Side-chain changes in a minibinder for a Streptomyces STAS domain-containing protein

Target sequence: MTLHPADAGLRIGITWQAPHSVVLALAGDLDYDTCDDLRYRITATLADHAQVTDLHLDCEGLEAVDSMGLAALLLAHRATTAREVRLHLDRRSPRLERLLSLTGTLEHLTGVRAEGDDRAAHPVPEA

Starting binder: NELERALRILREFARRNGIDNRHVSALELLLRIAIRAFAKTSKDSEDRRRYARELLEFLEESVRRYVRRRRRRR

This is the structural model for those sequences.
Amino acid sequence: MTLHPADAGLRIGITWQAPHSVVLALAGDLDYDTCDDLRYRITATLADHAQVTDLHLDCEGLEAVDSMGLAALLLAHRATTAREVRLHLDRRSPRLERLLSLTGTLEHLTGVRAEGDDRAAHPVPEA
Amino acid sequence: NELERALRILREFARRNGIDNRHVSALELLLRIAIRAFAKTSKDSEDRRRYARELLEFLEESVRRYVRRRRRRR
């Protein structure tokens, strides 16, 4: 049974790029209130479609991502990796890109290293 | 070491705020990945300690915002 948290602030759409490549389109906030929604949707999608080899999170409509939301992305990566599914974070906003770079998690989540940014500055806001 | 201290502080803070164990485990994963990545770019243990403290403060602020929002919905 799908729980429908009307006030959760995250909508997740599903489409298919190809028979083995699914896209979850994220719109709204990914934070403590909504991180479970994403986790449950990923788990259900992979369970329902064993043929999937690539899971795309389309981040174009994603608004706020706090540290809890970032942790949820890391858990998503762990879950997909355990099933040999490649996780993709498509159309990341500049703010999300900066968060991933500053926390040193971009390479872990995507395999793409942020050139120079994680070396030159603290990824955490500081005075 | 700085990672172990940060994990203890996070767990205590999360417990005080009633954060589900699954979410605490996720935040611990974030701490491990971020602090280890920073350690690859800095050999100075005081820099690593400062980074870990500031990262922890960043995580705590996110939790405080969440707790404040839940109170306002009531």

All structures and outcomes here are computed predictions, and none has been checked by experiment.

1. Three binder residues change: Asp20 to Glu, Ala34 to Met and Tyr66 to Glu. On the target, loop residue Asp20 grazes Tyr32, Ala34 grazes Thr103, and Tyr66 packs against Tyr32 and Asp33. The result is a predicted loss, with no reliable pose. Glu66 may be repelled by target Asp33, but the three effects cannot be separated.

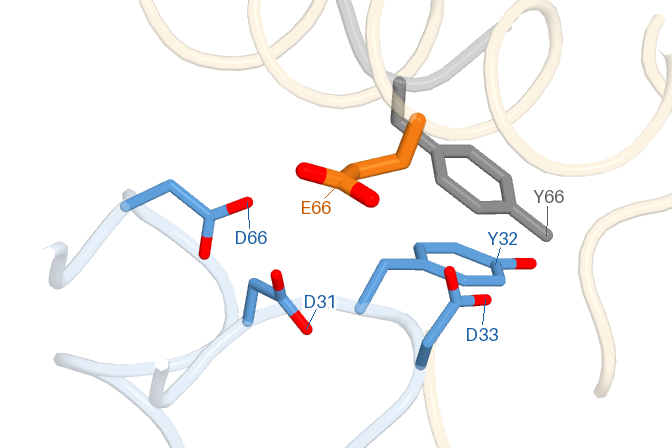
Tyr66 to Glu near target Tyr32 and Asp33, with the old side chain gray, the new one orange and target residues blue. Only one of the repeated predictions is pictured each time, with dashes for its possible hydrogen bonds; some don't hold up in repeat predictions, and the text doesn't count them.

2. Ala34 to Leu alone enlarges the helix 2 residue that brushes target Thr103. This is predicted to destabilize the complex severely, and no dependable pose emerges. The site probably lacks room for leucine.

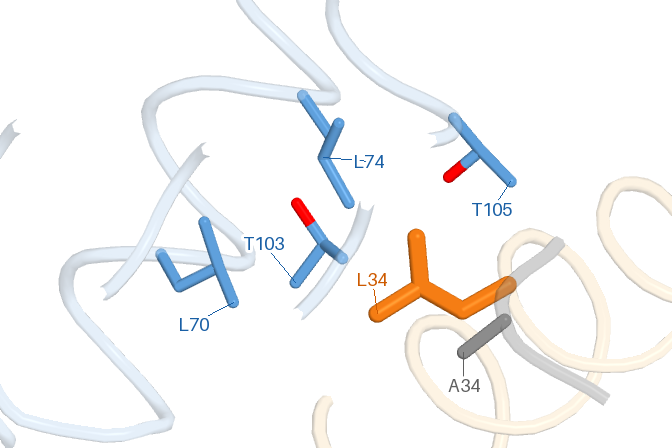
Ala34 to Leu near target Leu74 and Thr103.

3. Ala37 to Ile alters the next turn of helix 2, where alanine just reaches target Gly104. A predicted loss follows. Isoleucine packs against target His108, but binder Leu29, Ser62 and Tyr66 each lose a contact, suggesting that the added bulk disturbs the fit elsewhere.

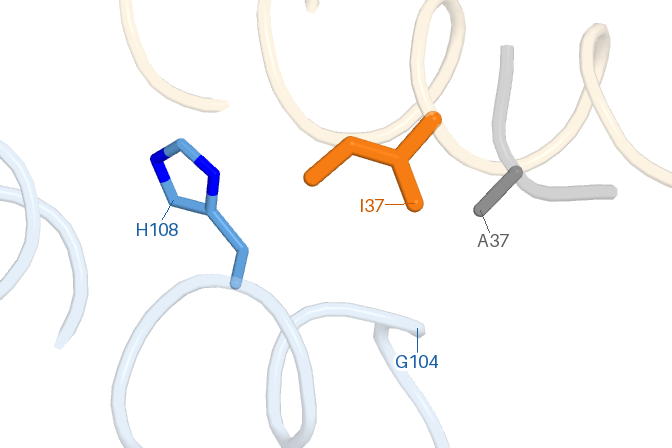
Ala37 to Ile with target Gly104 and His108.

4. This variant combines Ala34 to His, Glu54 to Asn and Phe58 to Tyr. Ala34 lies by target Thr103; in helix 3, Glu54 has no steady partner and Phe58 packs against target Ser67 and Leu99. The predicted loss is large, and the binder cannot be placed with confidence. Crowding at position 34 could again contribute.

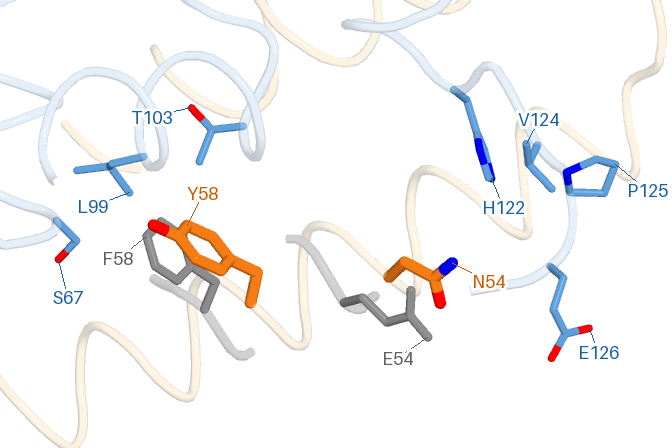
Phe58 to Tyr and Glu54 to Asn near target Ser67, Leu99 and Thr103.

5. Arg69 to Glu reverses a helix 3 charge that forms salt bridges with target Asp31 and Asp33. The change is predicted to destabilize the complex. Glutamate finds no lasting contact, as expected of an acid facing an acidic loop.

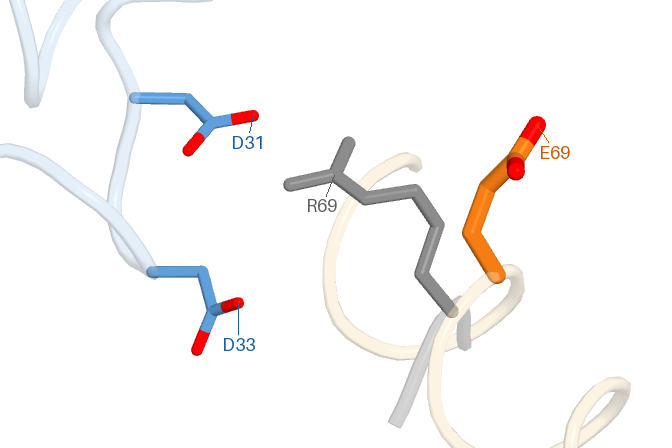
Arg69 to Glu with target Asp31 and Asp33.

6. Tyr66 to His replaces the helix 3 ring resting on target Tyr32 and Asp33. The predicted gain is large, and this variant becomes the current lead. Histidine still packs against Tyr32 and now hydrogen-bonds to Asp33, while binder Arg65 gains a salt bridge to target Asp66. A compact ring that can donate a hydrogen bond seems well matched to this aromatic and acidic pair.

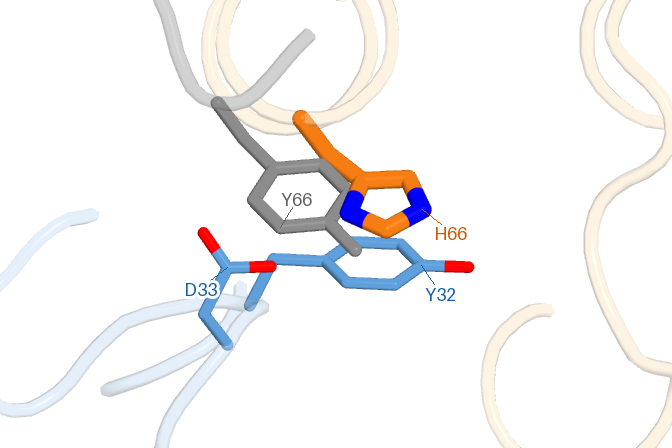
Tyr66 to His with target Tyr32 and Asp33.

7. Ser62 to Asp adds charge to a helix 3 residue that, in the current lead, packs against and hydrogen-bonds to target Asp66. It is predicted to destabilize the complex strongly. Aspartate hydrogen-bonds to target Ser67 but sits close to the like charge of Asp66, and binder His23 loses its hydrogen bonds to target Tyr32 and Asp36. Repulsion and these lost bonds may both contribute in this background.

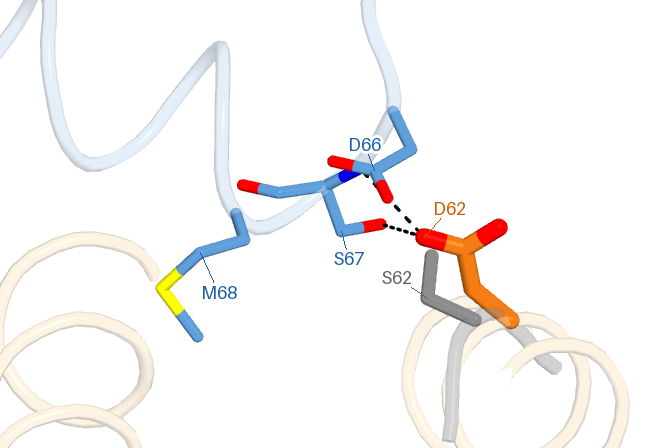
Ser62 to Asp near target Asp66 and Ser67, with the old binder laid onto the new pose.

8. Glu2 to Pro changes the start of helix 1, which makes no steady target contact. Predicted stability is essentially unchanged, and the current lead stays. Proline also makes no contact, and a helix usually tolerates it in the first turn.

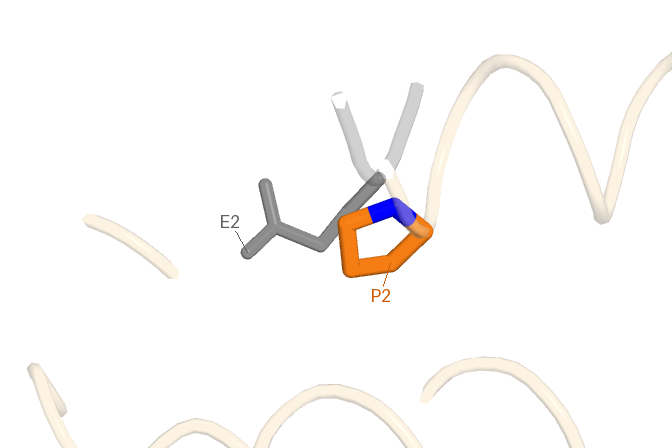
Glu2 to Pro, with no target residue near enough to draw.

9. Ile19 to Val, Ile33 to Thr and Phe58 to Tyr come together. On the target, Ile19 packs against Tyr32, Ile33 against Leu74 and His108, and Phe58 against Asp66, Ser67 and Leu99. The variant gives a large predicted loss. Val19 only brushes Tyr32, Thr33 keeps both partners, and Tyr58 loses Asp66, Leu99 and a backbone hydrogen bond to Ser67. Poorer hydrophobic packing is a plausible shared cause.

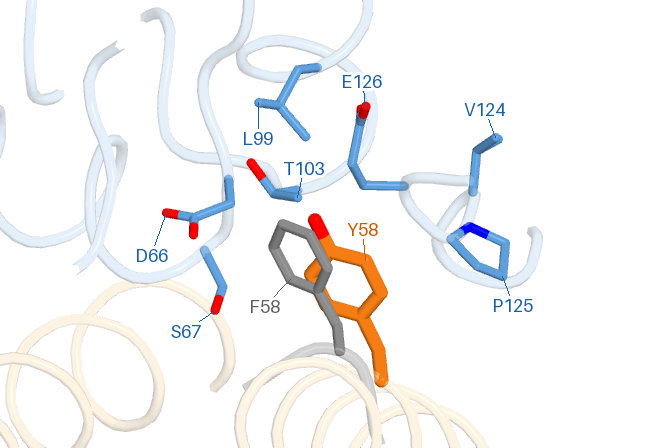
Phe58 to Tyr near target Ser67, Leu99 and Pro125.

10. The changes are Ile33 to His, Ala37 to Leu and Ser62 to Arg. The old residues touch target Leu74 and His108, Gly104, and Asp66, respectively. The complex is predicted to be far less stable, with no trustworthy pose. Three larger side chains may overcrowd the interface, even though arginine complements Asp66 in charge.

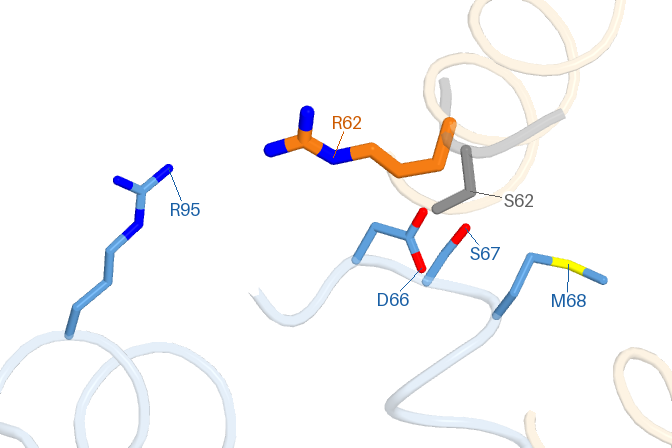
Ser62 to Arg near target Asp66, Ser67 and Arg95.

11. Helix 2 receives Arg22 to Ser, Leu29 to Tyr and Ala34 to Ser. Arg22 forms a salt bridge with target Asp36 but lies against target Arg39, Leu29 packs on target Leu74 and Leu75, and Ala34 grazes target Thr103. The set is predicted to stabilize the complex and joins His66 in the current lead. Ser22 makes no steady contact, Tyr29 extends its packing to target Arg78, and Ser34 hydrogen-bonds to the Thr103 backbone. Relief of repulsion, broader packing and the new bond could each help.

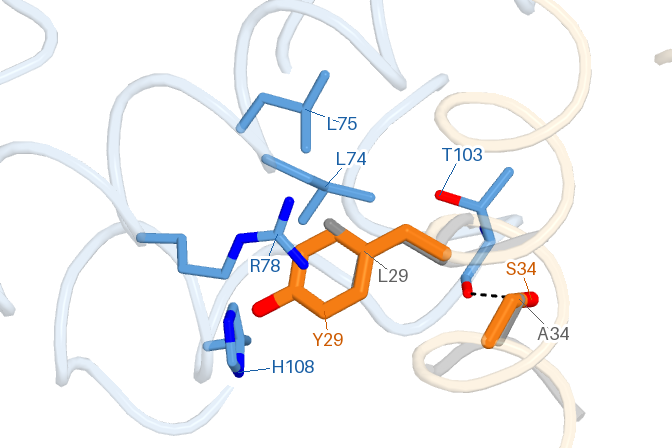
Leu29 to Tyr and Ala34 to Ser with target Leu74, Leu75, Arg78 and Thr103.

12. Ser62 to Asp is now made in the updated lead, where serine still hydrogen-bonds to target Asp66. The predicted effect is about neutral, and serine stays. Aspartate again sits near Asp66 and bonds to target Ser67, while binder Glu54 and Leu55 gain packing on target Pro123. The contrast with variant 7 suggests that the cost of this charge depends on the rest of the binder.

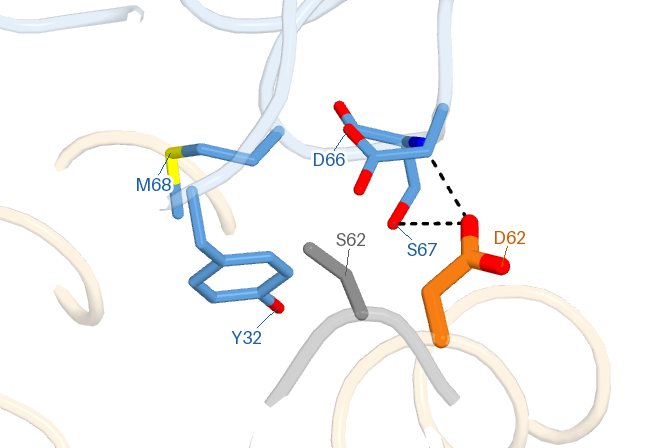
Ser62 to Asp with target Asp66, Ser67 and Met68.

13. This variant carries Arg16 to Glu, Ala37 to Leu and Val63 to Ile. Only Ala37 has a steady partner, target Gly104. The outcome is a predicted loss. Glu16 makes no contact, Ile63 grazes target Tyr32, and Leu37 packs on target His108, while binder His66 loses its bond to target Asp33. As in variant 3, bulk at position 37 may disturb distant contacts.

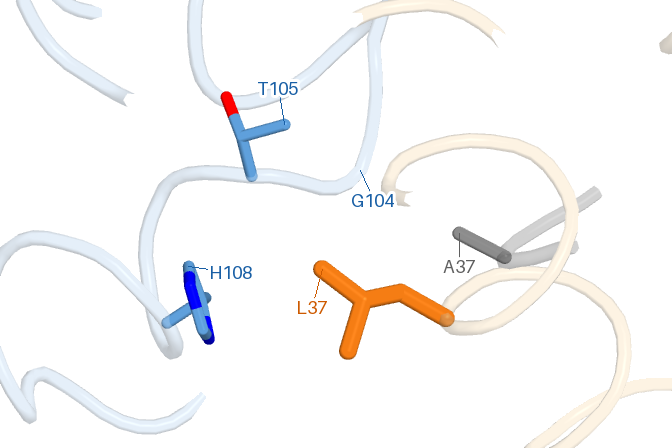
Ala37 to Leu near target Gly104 and His108.

14. Ala37 to Val accompanies His66 to Arg and Arg69 to Glu. On the target, Ala37 touches Gly104, His66 engages Tyr32 and Asp33, and Arg69 pairs with Asp31 and Asp33. The combination is predicted to destabilize the complex. Val37 keeps Gly104 and Arg66 keeps Tyr32, but neither Arg66 nor Glu69 bonds to the aspartates. Moving the positive charge one turn apparently cannot replace those links.

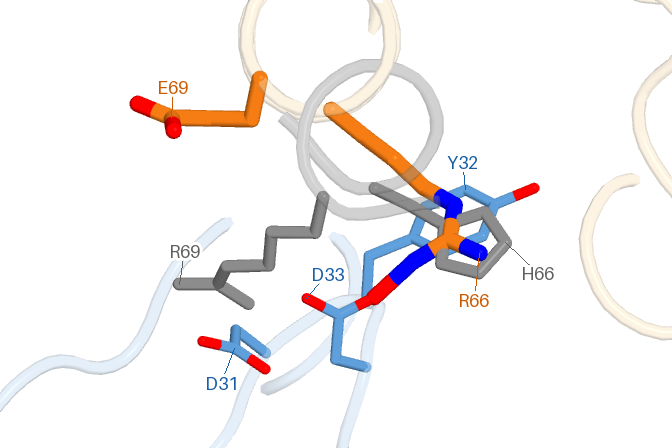
His66 to Arg and Arg69 to Glu with target Asp31, Tyr32 and Asp33.

15. Leu59 to Gln puts a polar group where helix 3 packs against target Ser67. There is no clear predicted gain or loss, so leucine remains. Glutamine keeps the contact, suggesting that it need not be hydrophobic.

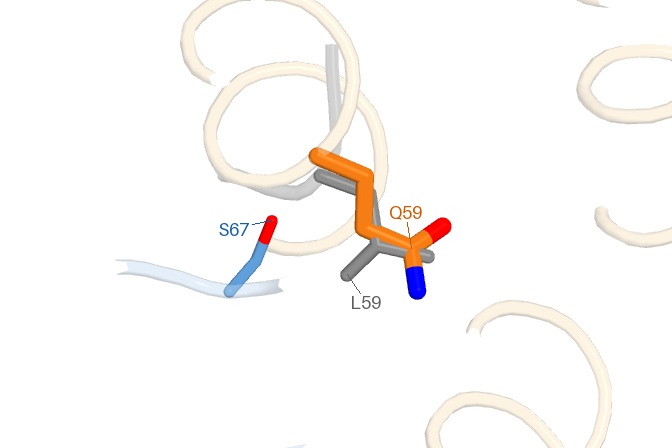
Leu59 to Gln with target Ser67.

16. Ala26 to Asp alters a helix 2 residue in light contact with target Met68, Ala71 and Leu75. Predicted stability holds roughly level, and the current lead is kept. Aspartate packs against Leu75; the contacts do not explain why a charge is tolerated among these nonpolar neighbors.

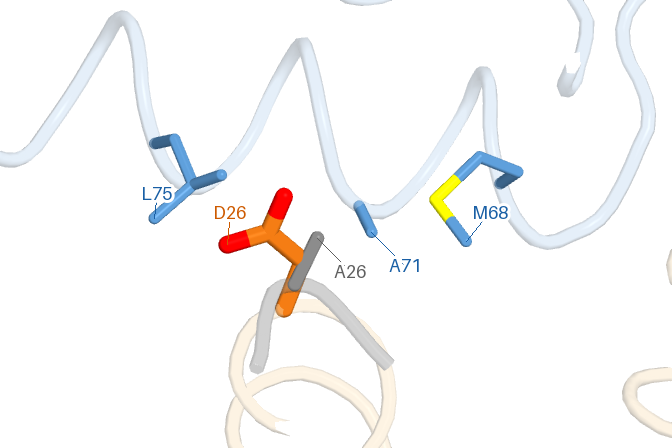
Ala26 to Asp with target Met68, Ala71 and Leu75.

17. The changes are Ile33 to Val, Arg36 to Gly and Phe58 to Met. Ile33 touches target Leu74 and His108, Arg36 has no steady partner, and Phe58 packs on target Asp66, Ser67 and Leu99. Together they bring a predicted loss. Val33 keeps its partners and Gly36 has none, while Met58 only skims the surface. Losing the ring probably weakens packing, and glycine may loosen helix 2.

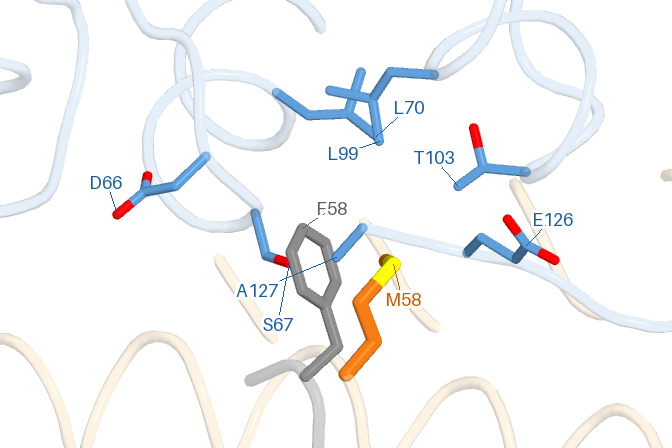
Phe58 to Met near target Ser67, Leu99 and Thr103.

18. Ile33 to Ala, His66 to Met and Arg69 to Gln replace a residue packed on target Leu74 and His108 and two that bond to the target's Asp31 to Asp33 loop. A large predicted loss results, and the pose shifts. Ala33 loses both partners, Met66 packs on target Tyr32 and Met68 without bonding to Asp33, and Gln69 trades salt bridges for hydrogen bonds. Weaker anchoring on both helices may let the binder slide.

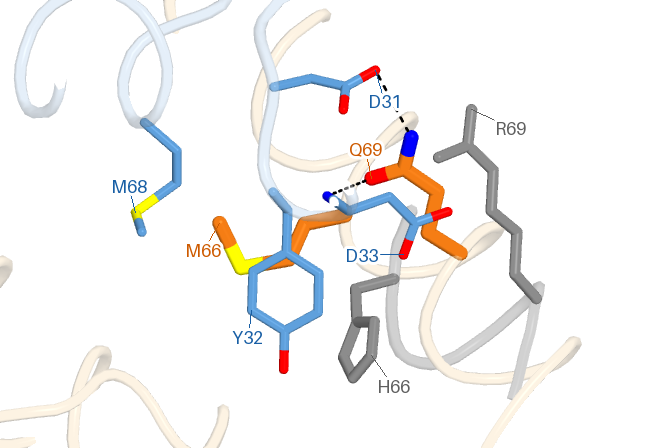
Arg69 to Gln and His66 to Met with target Asp31, Tyr32, Asp33 and Met68.

The best design is variant 11, which carries Arg22 to Ser, Leu29 to Tyr, Ala34 to Ser and Tyr66 to His. It shows a large predicted gain over the start and has a confidently modelled interface.

Final binder: NELERALRILREFARRNGIDNSHVSALEYLLRISIRAFAKTSKDSEDRRRYARELLEFLEESVRRHVRRRRRRR

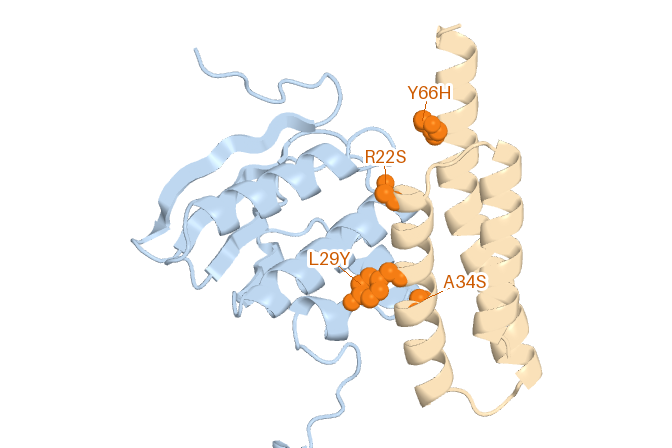
The final complex, with the target pale blue, the binder pale orange and the side chains that differ from the start as orange spheres.

The predictions favor a binder that combines hydrophobic packing with polar bonds to the target's acidic loop. The clearest preferences are in helix 3: histidine at 66 for target Tyr32 and Asp33, and positively charged arginine at 69 for target Asp31 and Asp33. Binder Ile19 and His23 also pack on Tyr32.

The favored packing places binder Leu27 on target Met68, Tyr29, Leu30 and Ile33 around target Leu74, and Phe58 against target Ser67 and Leu99, although positions 29, 33 and 58 were changed only in combination. Near target Thr103 and Gly104, the predictions favor small residues, serine at binder position 34 and alanine at 37.

They argue against bulk at 34 or 37 and against an acid at 69. Serine is the safer choice at 62, where aspartate is neutral at best. Binder positions 2, 26 and 59 tolerate the single changes tried, without a predicted gain.